A minibinder against a DUF1203 domain-containing protein

A leucine in a short helix near the C-terminus marks one edge of the binding site on the target, a DUF1203 domain-containing protein from Arthrodermataceae. The site continues across neighboring strands into proline-rich loops. All structures and outcomes here come from a predictive model, not from measurement, and real binding may differ.

Target sequence: MQIIPLPAPVEVNQPSTIRSTITPTFGCAPCRRCLKNAALDEDVLLISYNPFLPENRDTPYSGAGPIFLHANECPWFVDSDDSDLGIPPQFHNRSLTARAYDAGNMMVWSKVVEGAKLMETLEREVFDDLELEVEYVHVHYTGPGCFAFKVIEEDYLMLK

Starting binder sequence: SKNEAFLARAQEVYDEAKAKGKFTNFTQDAMILVRMFVTKHPDNEEAKELLAKFEEAYKAYLAQ

In silico complex, binder last:
Amino acid sequence: MQIIPLPAPVEVNQPSTIRSTITPTFGCAPCRRCLKNAALDEDVLLISYNPFLPENRDTPYSGAGPIFLHANECPWFVDSDDSDLGIPPQFHNRSLTARAYDAGNMMVWSKVVEGAKLMETLEREVFDDLELEVEYVHVHYTGPGCFAFKVIEEDYLMLK
Amino acid sequence: SKNEAFLARAQEVYDEAKAKGKFTNFTQDAMILVRMFVTKHPDNEEAKELLAKFEEAYKAYLAQ
């Protein structure tokens, strides 16, 4: 399985975009470029982003929601940033909602899971299940519902 | 090697997207995977050239 972060650049010059500086009382602001929480005194953007773009607008599941980004350039996420559980450590104690979609962009499976269990659950229940014809998975923070990242098969390009 | 097979496949994905004049979700995923590859293999000049091609196509999509 392969985590797919935000493509960048994304359009940040939207009327609804909010710029903030992280303070001790701000709470979590996880960047979708690097998949790490923004640190104290860093600037972040809150933007509207649709994870179904560029082409999947035809599905009723398509929709924009809020995501944080570092306002200044940060390192790209790479799979070496993952823990032994196959996910960035910042997710381990988070409740996540996974949503699996078929090639027609229709949801065929969903589950609320603890972040520490996400990748083993996806392997067992989604990608190893030959009766589910899953093309990709979107992962969201449970509660706020914000998009976090996408997951695909490791050999996705080779198989298609 | 696995690296050569990956880059050859990513090149095919780019060529198909270019020929069709479309930047799809599959094209975008391929671009992101090539970017990760370049990050892990910073001395691979073939991969850097391919990434630059994908990024040019992505810029053109964003400008539409």
């Amino acid at each position: 399985m392969q985590i797919i972060p935000l493509p960048a650049p994304v359009e940040v010059n939207q009327p609804s975009t909010i710029r903030s500086t992280i303070t001790p009382t701000f709470g979590c602001a996880p960047c979708r470029r690097c998949l790490k929480n923004a640190a104290l005194d860093e600037d972040v953007l809150l933007i509207s982003y649709n994870p179904f773009l560029p082409e999947n607008r035809d599905t009723p599941y398509s929709g924009a929601g809020p995501i944080f980004l570092h306002a200044n350039e940060c390192p790209w996420f790479v799979d070496s940033d993952d823990s032994d559980l196959g996910i960035p450590p910042q997710f381990h104690n988070r409740s996540l909602t996974a949503r699996a979609y078929d090639a027609g962009n229709m949801m065929v499976w969903s589950k609320v899971v603890e972040g520490a269990k996400l990748m083993e659950t996806l392997e067992r229940e989604v990608f190893d299940d030959l009766e589910l014809e899953v093309e990709y998975v979107h992962v969201h923070y449970t509660g706020p519902g914000c998009f976090a990242f996408k997951v695909i098969e490791e050999d996705y390009l080779m198989l298609k | 090697s696995k690296n050569e097979a990956f880059l050859a496949r990513a090149q095919e994905v780019y060529d198909e997207a270019k020929a069709k004049g479309k930047f799809t979700n599959f094209t975008q995923d391929a671009m992101i995977l090539v970017r990760m590859f370049v990050t892990k293999h910073p001395d691979n000049e073939e991969a850097k050239e391919l990434l630059a091609k994908f990024e040019e196509a992505y810029k053109a999509y964003l400008a539409q």

The binder has 64 residues in three helices, and its second helix supplies most of the contacts. Each variant edits the baseline, the best binder so far, which is initially the starting design.

Variant 1. R35Q replaces an arginine that lies against target Trp76 and hydrogen-bonds to the target's Ala8 backbone, while L62I alters a leucine grazing target Pro9. The pair is a predicted step backward in binding. Gln35 keeps the tryptophan contact without the hydrogen bond, and Ile62 still only grazes the proline. Either edit could be responsible.

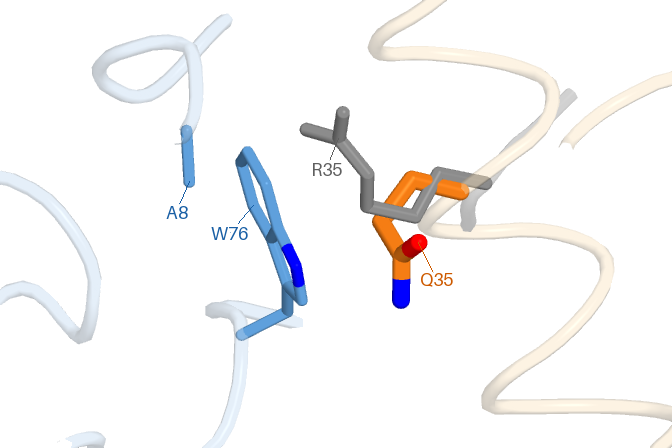
R35Q beside target Ala8 and Trp76, with the old side chain gray, the new one orange and target residues blue. Throughout, dashed lines are the polar contacts of just the one model drawn; the text goes by what most predictions agree on, which may be fewer bonds.

Variant 2. R35Q is paired with M36Q, at a methionine resting on target Pro5 and Phe77. This binder is predicted to stick about as well as the baseline. Gln35 hydrogen-bonds to target Ala8 and Trp76, and Gln36 to the backbone of target Ile3 and Phe77. These bonds may offset a lost salt bridge between binder Lys40 and target Asp79.

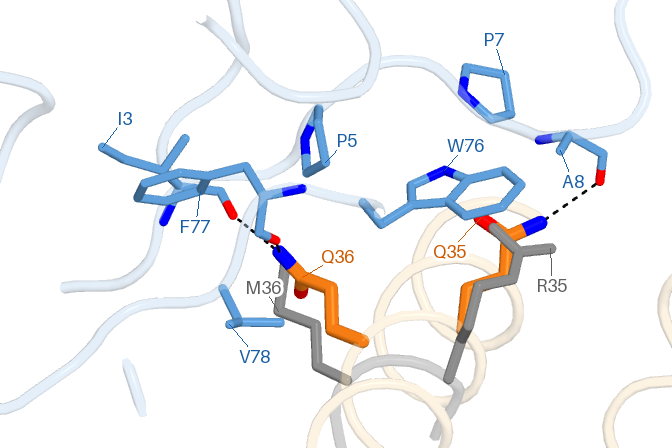
M36Q and R35Q with target Ile3, Pro5, Ala8, Trp76 and Phe77.

Variant 3. R9I replaces an arginine that covers target Leu157 and Met158 and hydrogen-bonds to the backbone of Leu157 and Lys160. L62M alters the leucine near target Pro9. There is reason to expect weaker binding. Met62 reaches target Leu53, and Ile9 keeps the packing but cannot donate side-chain hydrogen bonds, a plausible cost.

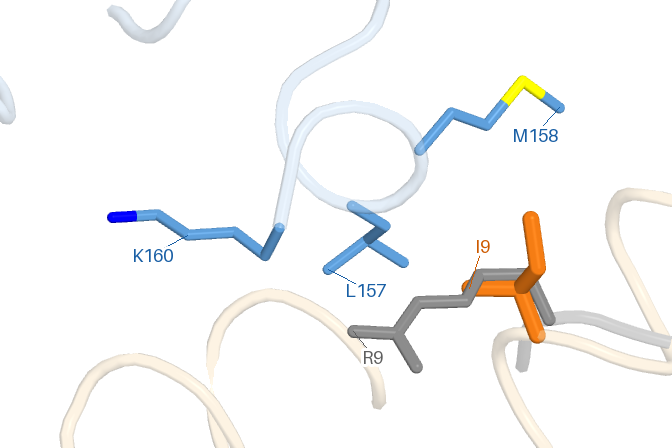
R9I with target Leu157, Met158 and Lys160.

Variant 4. R35W changes the arginine on target Trp76, and Y61L the tyrosine on target Pro54. Predicted binding falls far below the baseline. Trp35 adds contact with target Val78 but loses the Ala8 bond, and Leu61 scarcely reaches the proline. Bulk at 35, the loss of ring-on-proline packing at 61, or both may be to blame.

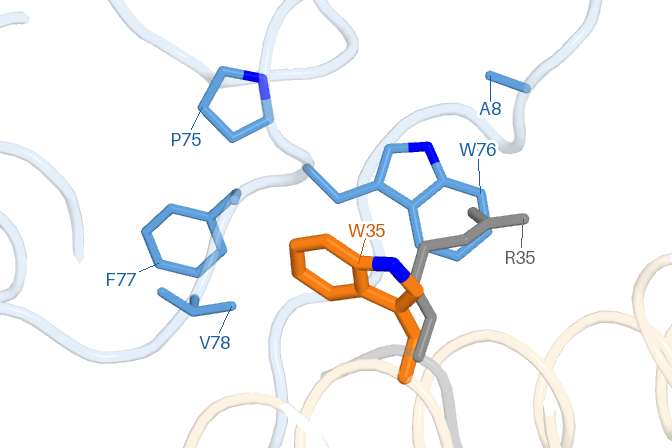
R35W with target Ala8, Trp76 and Val78.

Variant 5. R9H replaces the arginine at the target's C-terminal helix, and D29G removes a salt bridge to target Lys150. The binder is expected to stick far worse. Its placement is too uncertain to assign contacts, though histidine has less reach than arginine, and glycine both removes a charge and tends to destabilize helices.

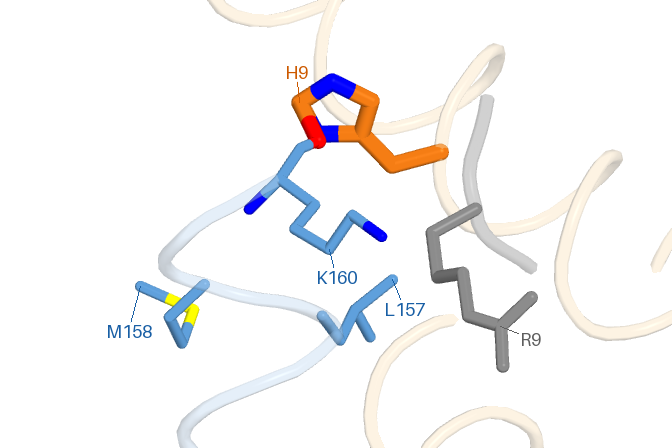
R9H with target Leu157, Met158 and Lys160.

Variant 6. I32V shortens an isoleucine lying on target Ile4, Pro5 and Pro7, and R35Q again changes the arginine bonded to target Ala8. Binding is expected to be neither stronger nor weaker. Val32 keeps the same partners, while Gln35 loses the Ala8 bond. That bond therefore seems dispensable, which casts some suspicion on L62I in variant 1.

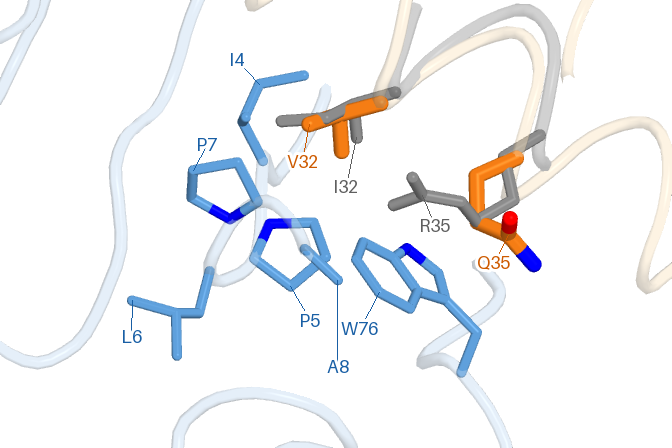
I32V and R35Q with target Ile4, Pro5, Pro7, Ala8 and Trp76.

Variant 7. Q28E charges a glutamine lying against target Pro7 and Pro54, and A30I enlarges an alanine touching target Leu157. The result is a large step backward in predicted binding. Glu28 leaves Pro54, Ile30 stays on Leu157, and binder Tyr58 loses target Pro9. A charge among prolines or crowding at 30 may shift the binder.

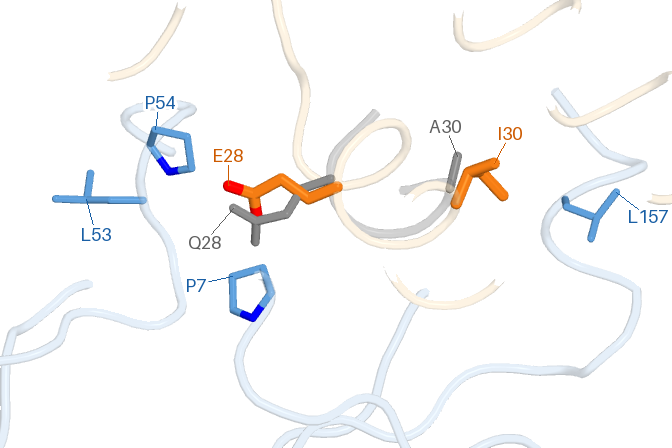
Q28E and A30I with target Pro7, Pro54 and Leu157.

Variant 8. F26M replaces a ring set against target Tyr156, Leu157 and Lys160, and R35N shortens the arginine on target Trp76. In the model, this binder holds about as well as the baseline. Met26 loses Leu157 but keeps its other partners, and Asn35 retains Trp76. New packing by binder Met36 on target Val78 and binder Tyr58 on target Pro7 may compensate.

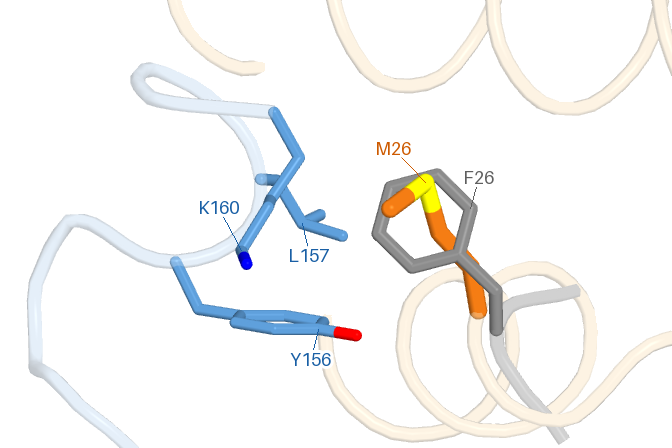
F26M with target Tyr156, Leu157 and Lys160.

Variant 9. N25Q lengthens an asparagine that lies on target Pro54 and hydrogen-bonds to Glu55 and Asn56. M36Q again replaces the methionine on target Pro5 and Phe77. There is reason to expect stronger binding, and this variant becomes the baseline. Gln25 hydrogen-bonds to the side chains of target Glu55 and Asn105, while Gln36 makes only light contact. The longer reach at 25 is the likelier cause, although neither edit is tested alone.

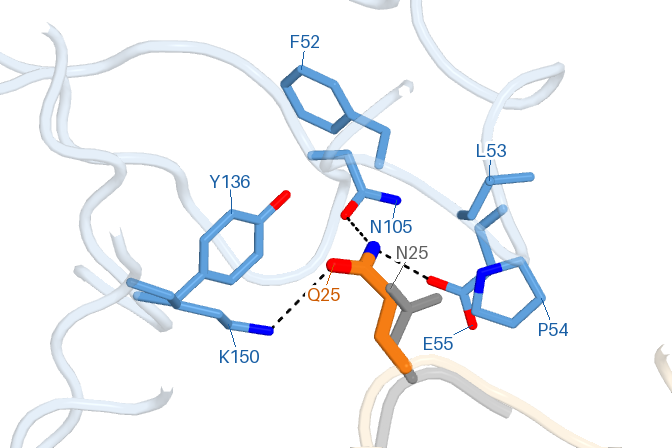
N25Q with target Pro54, Glu55 and Asn105.

Variant 10. R9E reverses the charge of the arginine bonded to target Leu157 and Lys160, and F23N replaces a loop residue brushing target Pro54. In predicted binding, this is a setback. Asn23 remains peripheral, and Glu9 retains only target Met158. A carboxylate cannot donate hydrogen bonds to backbone carbonyls, which probably contributes.

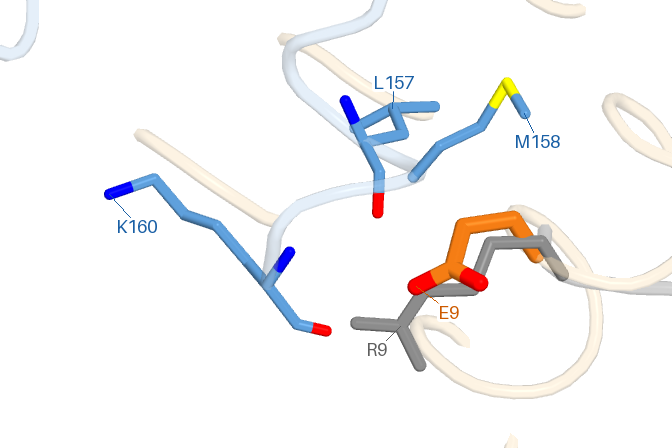
R9E with target Leu157, Met158 and Lys160.

Variant 11. R9K keeps the positive charge at the target's C-terminal helix, and T24I changes a threonine skimming target Pro54 and Glu55. The binder is predicted to hold less well than the baseline. Ile24 adds no contacts. Lys9 bonds to the target's Lys160 backbone but no longer to Leu157, suggesting that arginine's branched head matters beyond its charge.

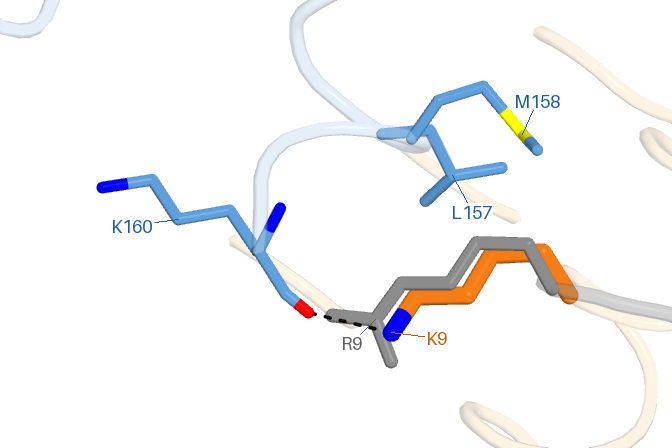
R9K with target Leu157, Met158 and Lys160.

Variant 12. K40N shortens a lysine that rests on target Val78 and bonds to the Asp79 backbone, while Y61Q removes the ring on target Pro54. Weaker binding is expected. Asn40 and Gln61 only graze Val78 and Pro54, respectively, so lost packing at either position could explain the decline.

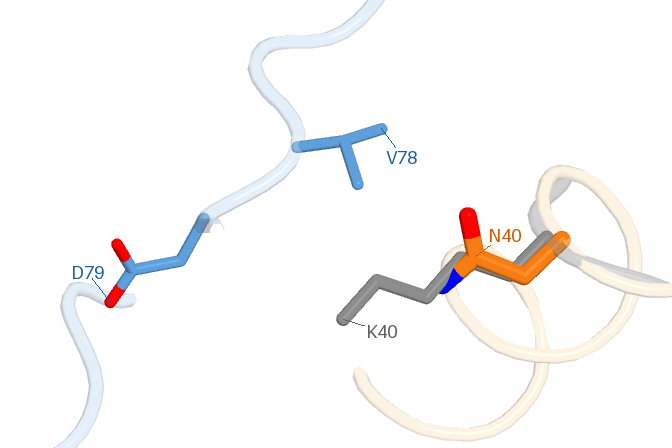
K40N with target Val78 and Asp79.

Variant 13. R9E again replaces the arginine on target Leu157 and Met158, now with L33F, at a leucine between target Ile4 and Leu157. Predicted binding takes a large step backward. Glu9 makes only faint contact, and Phe33 trades Ile4 for target Gln2 and Ile152. The drop exceeds that of variant 10, hinting that the ring fits poorly.

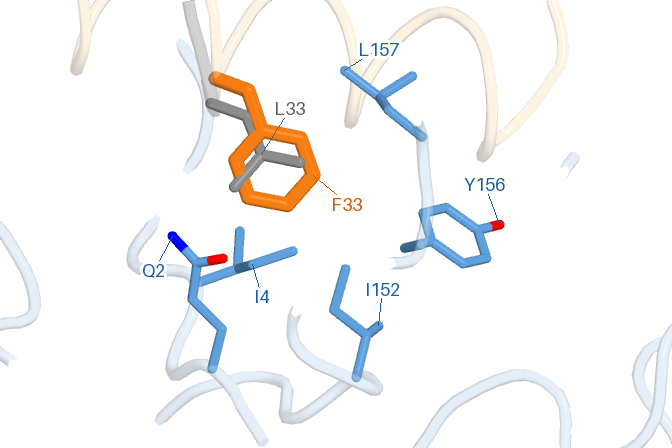
L33F with target Gln2, Ile4, Ile152 and Leu157.

Variant 14. Q25E charges the glutamine bonded to target Glu55 and Asn105, and A30G removes a methyl group touching target Leu157. This binder is predicted to stick far worse. Glu25 gives up those bonds for target Asn56 and a salt bridge to Lys150, while Gly30 hardly meets Leu157. Repulsion from Glu55 or a loosened binder helix may outweigh the new bridge.

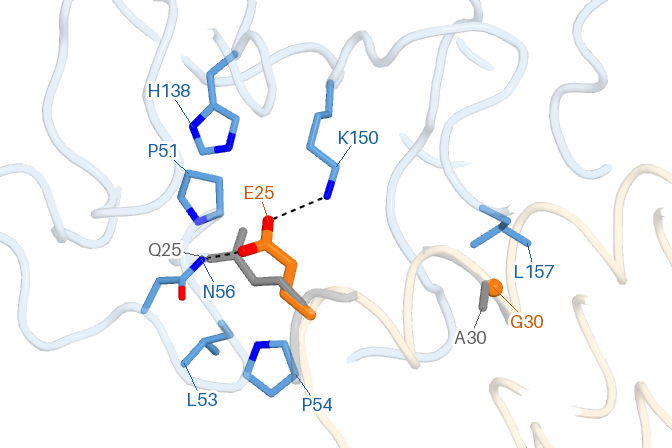
Q25E and A30G with target Pro54, Asn56, Lys150 and Leu157.

Variant 15. R9Y and L33Y put tyrosines in place of two residues that both contact target Leu157. There is reason to expect much weaker binding. No reliable binding position emerges, so the contacts offer no explanation, but the result agrees with earlier losses involving Arg9 or a ring at 33.

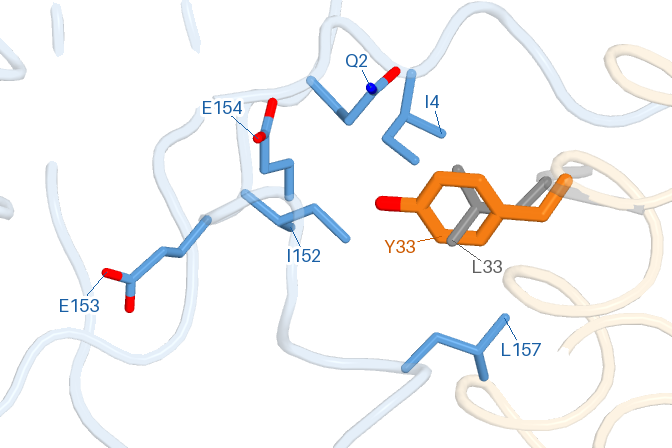
L33Y with target Gln2, Ile4, Ile152 and Leu157.

Variant 16. R35A trims the arginine on target Ala8 and Trp76, and F54Y alters a third-helix residue with no steady target contact. Predicted binding improves, and both edits enter the baseline. Ala35 still touches Trp76, binder Ile32 now reaches it too, and binder Gln28 bonds to the target's Pro7 backbone. The small side chain may let the helix settle, though Tyr54, still off the interface, could act through the binder's fold.

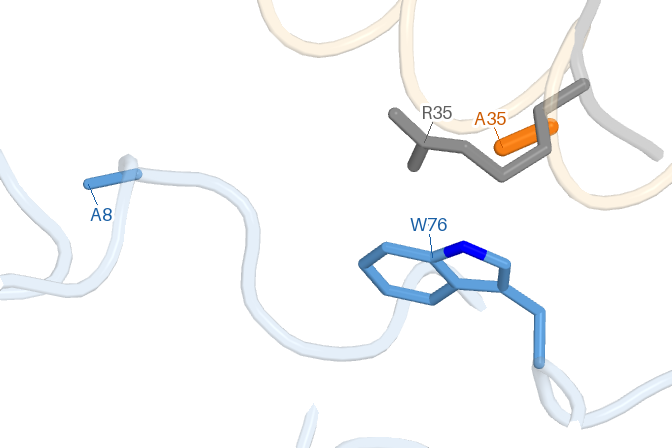
R35A with target Ala8 and Trp76.

Variant 17. K40R changes the lysine on target Val78, and Y58V the tyrosine on target Pro9. The binder is predicted to stick better, and it becomes the baseline. Arg40 stays on Val78, Val58 barely reaches Pro9, and binder Gln28 loses its bonds to the target backbone. These contacts do not explain the gain.

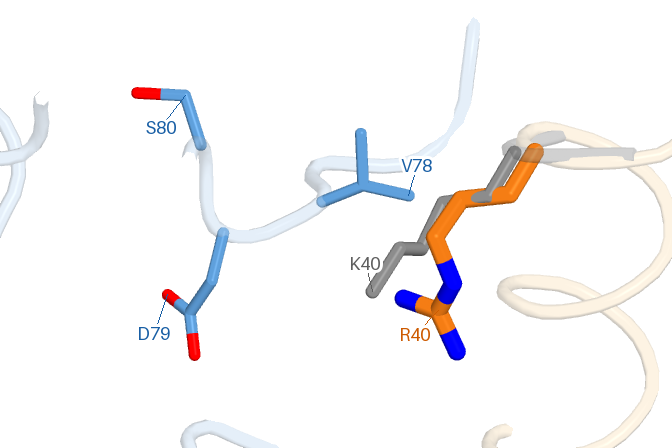
K40R with target Val78, Asp79 and Ser80.

Variant 18. V13I enlarges a valine on target Leu157, and I32V shortens the isoleucine on target Ile4, Pro5 and Trp76. Binding is expected to weaken. Both new residues keep these partners, and Val32 adds target Pro7, so the cause is unclear. Since variant 6 tolerates I32V, crowding at 13 is one possibility.

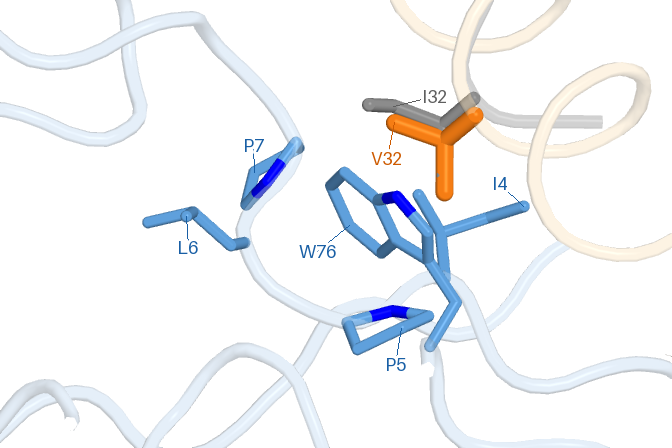
I32V with target Ile4, Pro5, Pro7 and Trp76.

Variant 19. I32F places a ring at the position facing target Ile4, Pro5 and Trp76, and L62N replaces a leucine now resting on target Pro9. The predicted result is a large step backward. Phe32 keeps its partners, but Asn62 barely meets Pro9, binder Leu33 loses target Ile4, and binder Asp29 stops packing against target Lys150. The ring may wedge the helix away, with lost packing at 62 adding to the cost.

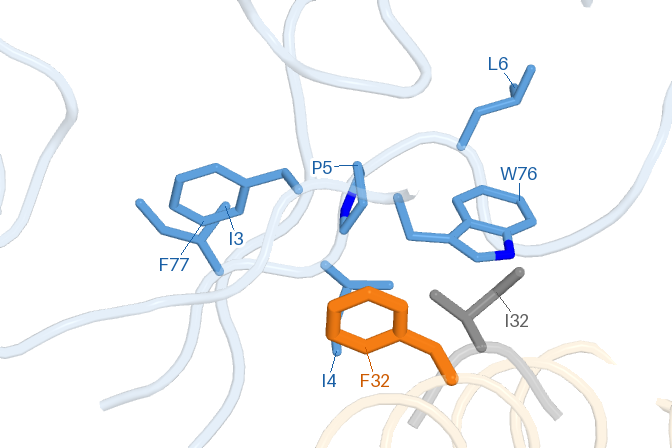
I32F with target Ile4, Pro5 and Trp76.

The best design overall is variant 17, which carries N25Q, R35A, M36Q, K40R, F54Y and Y58V. It is predicted to bind far better than the starting design, with a confidently modelled interface.

Final binder sequence: SKNEAFLARAQEVYDEAKAKGKFTQFTQDAMILVAQFVTRHPDNEEAKELLAKYEEAVKAYLAQ

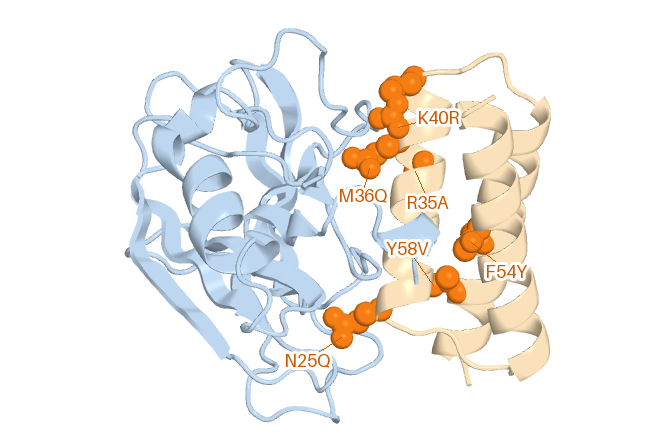
The final complex, with the target pale blue, the binder pale orange and side chains that differ from the start as orange spheres.

The predictions favor a binder that surrounds target Leu157 with nonpolar side chains (Phe6, Val13, Phe26 and Leu33) and bonds to the adjacent backbone through Arg9. They favor medium-sized aliphatic residues at 32 and 33 over target Ile4, alanine at 35 against target Trp76, a long side chain at 40 on target Val78, and Tyr61 and Leu62 on target Pro54 and Pro9. The preferred polar contacts join binder Gln25 to target Glu55 and Asn105, binder Asp29 to target Lys150, and binder Gln36 to the target backbone at Ile3 and Phe77.

Because edits come in pairs, the preference at any one position remains an inference. With that limit, the predictions argue against replacing Arg9 or Tyr61, and against aromatic rings at 32, 33 or 35, acids at 25 or 28, and glycine at 29 or 30.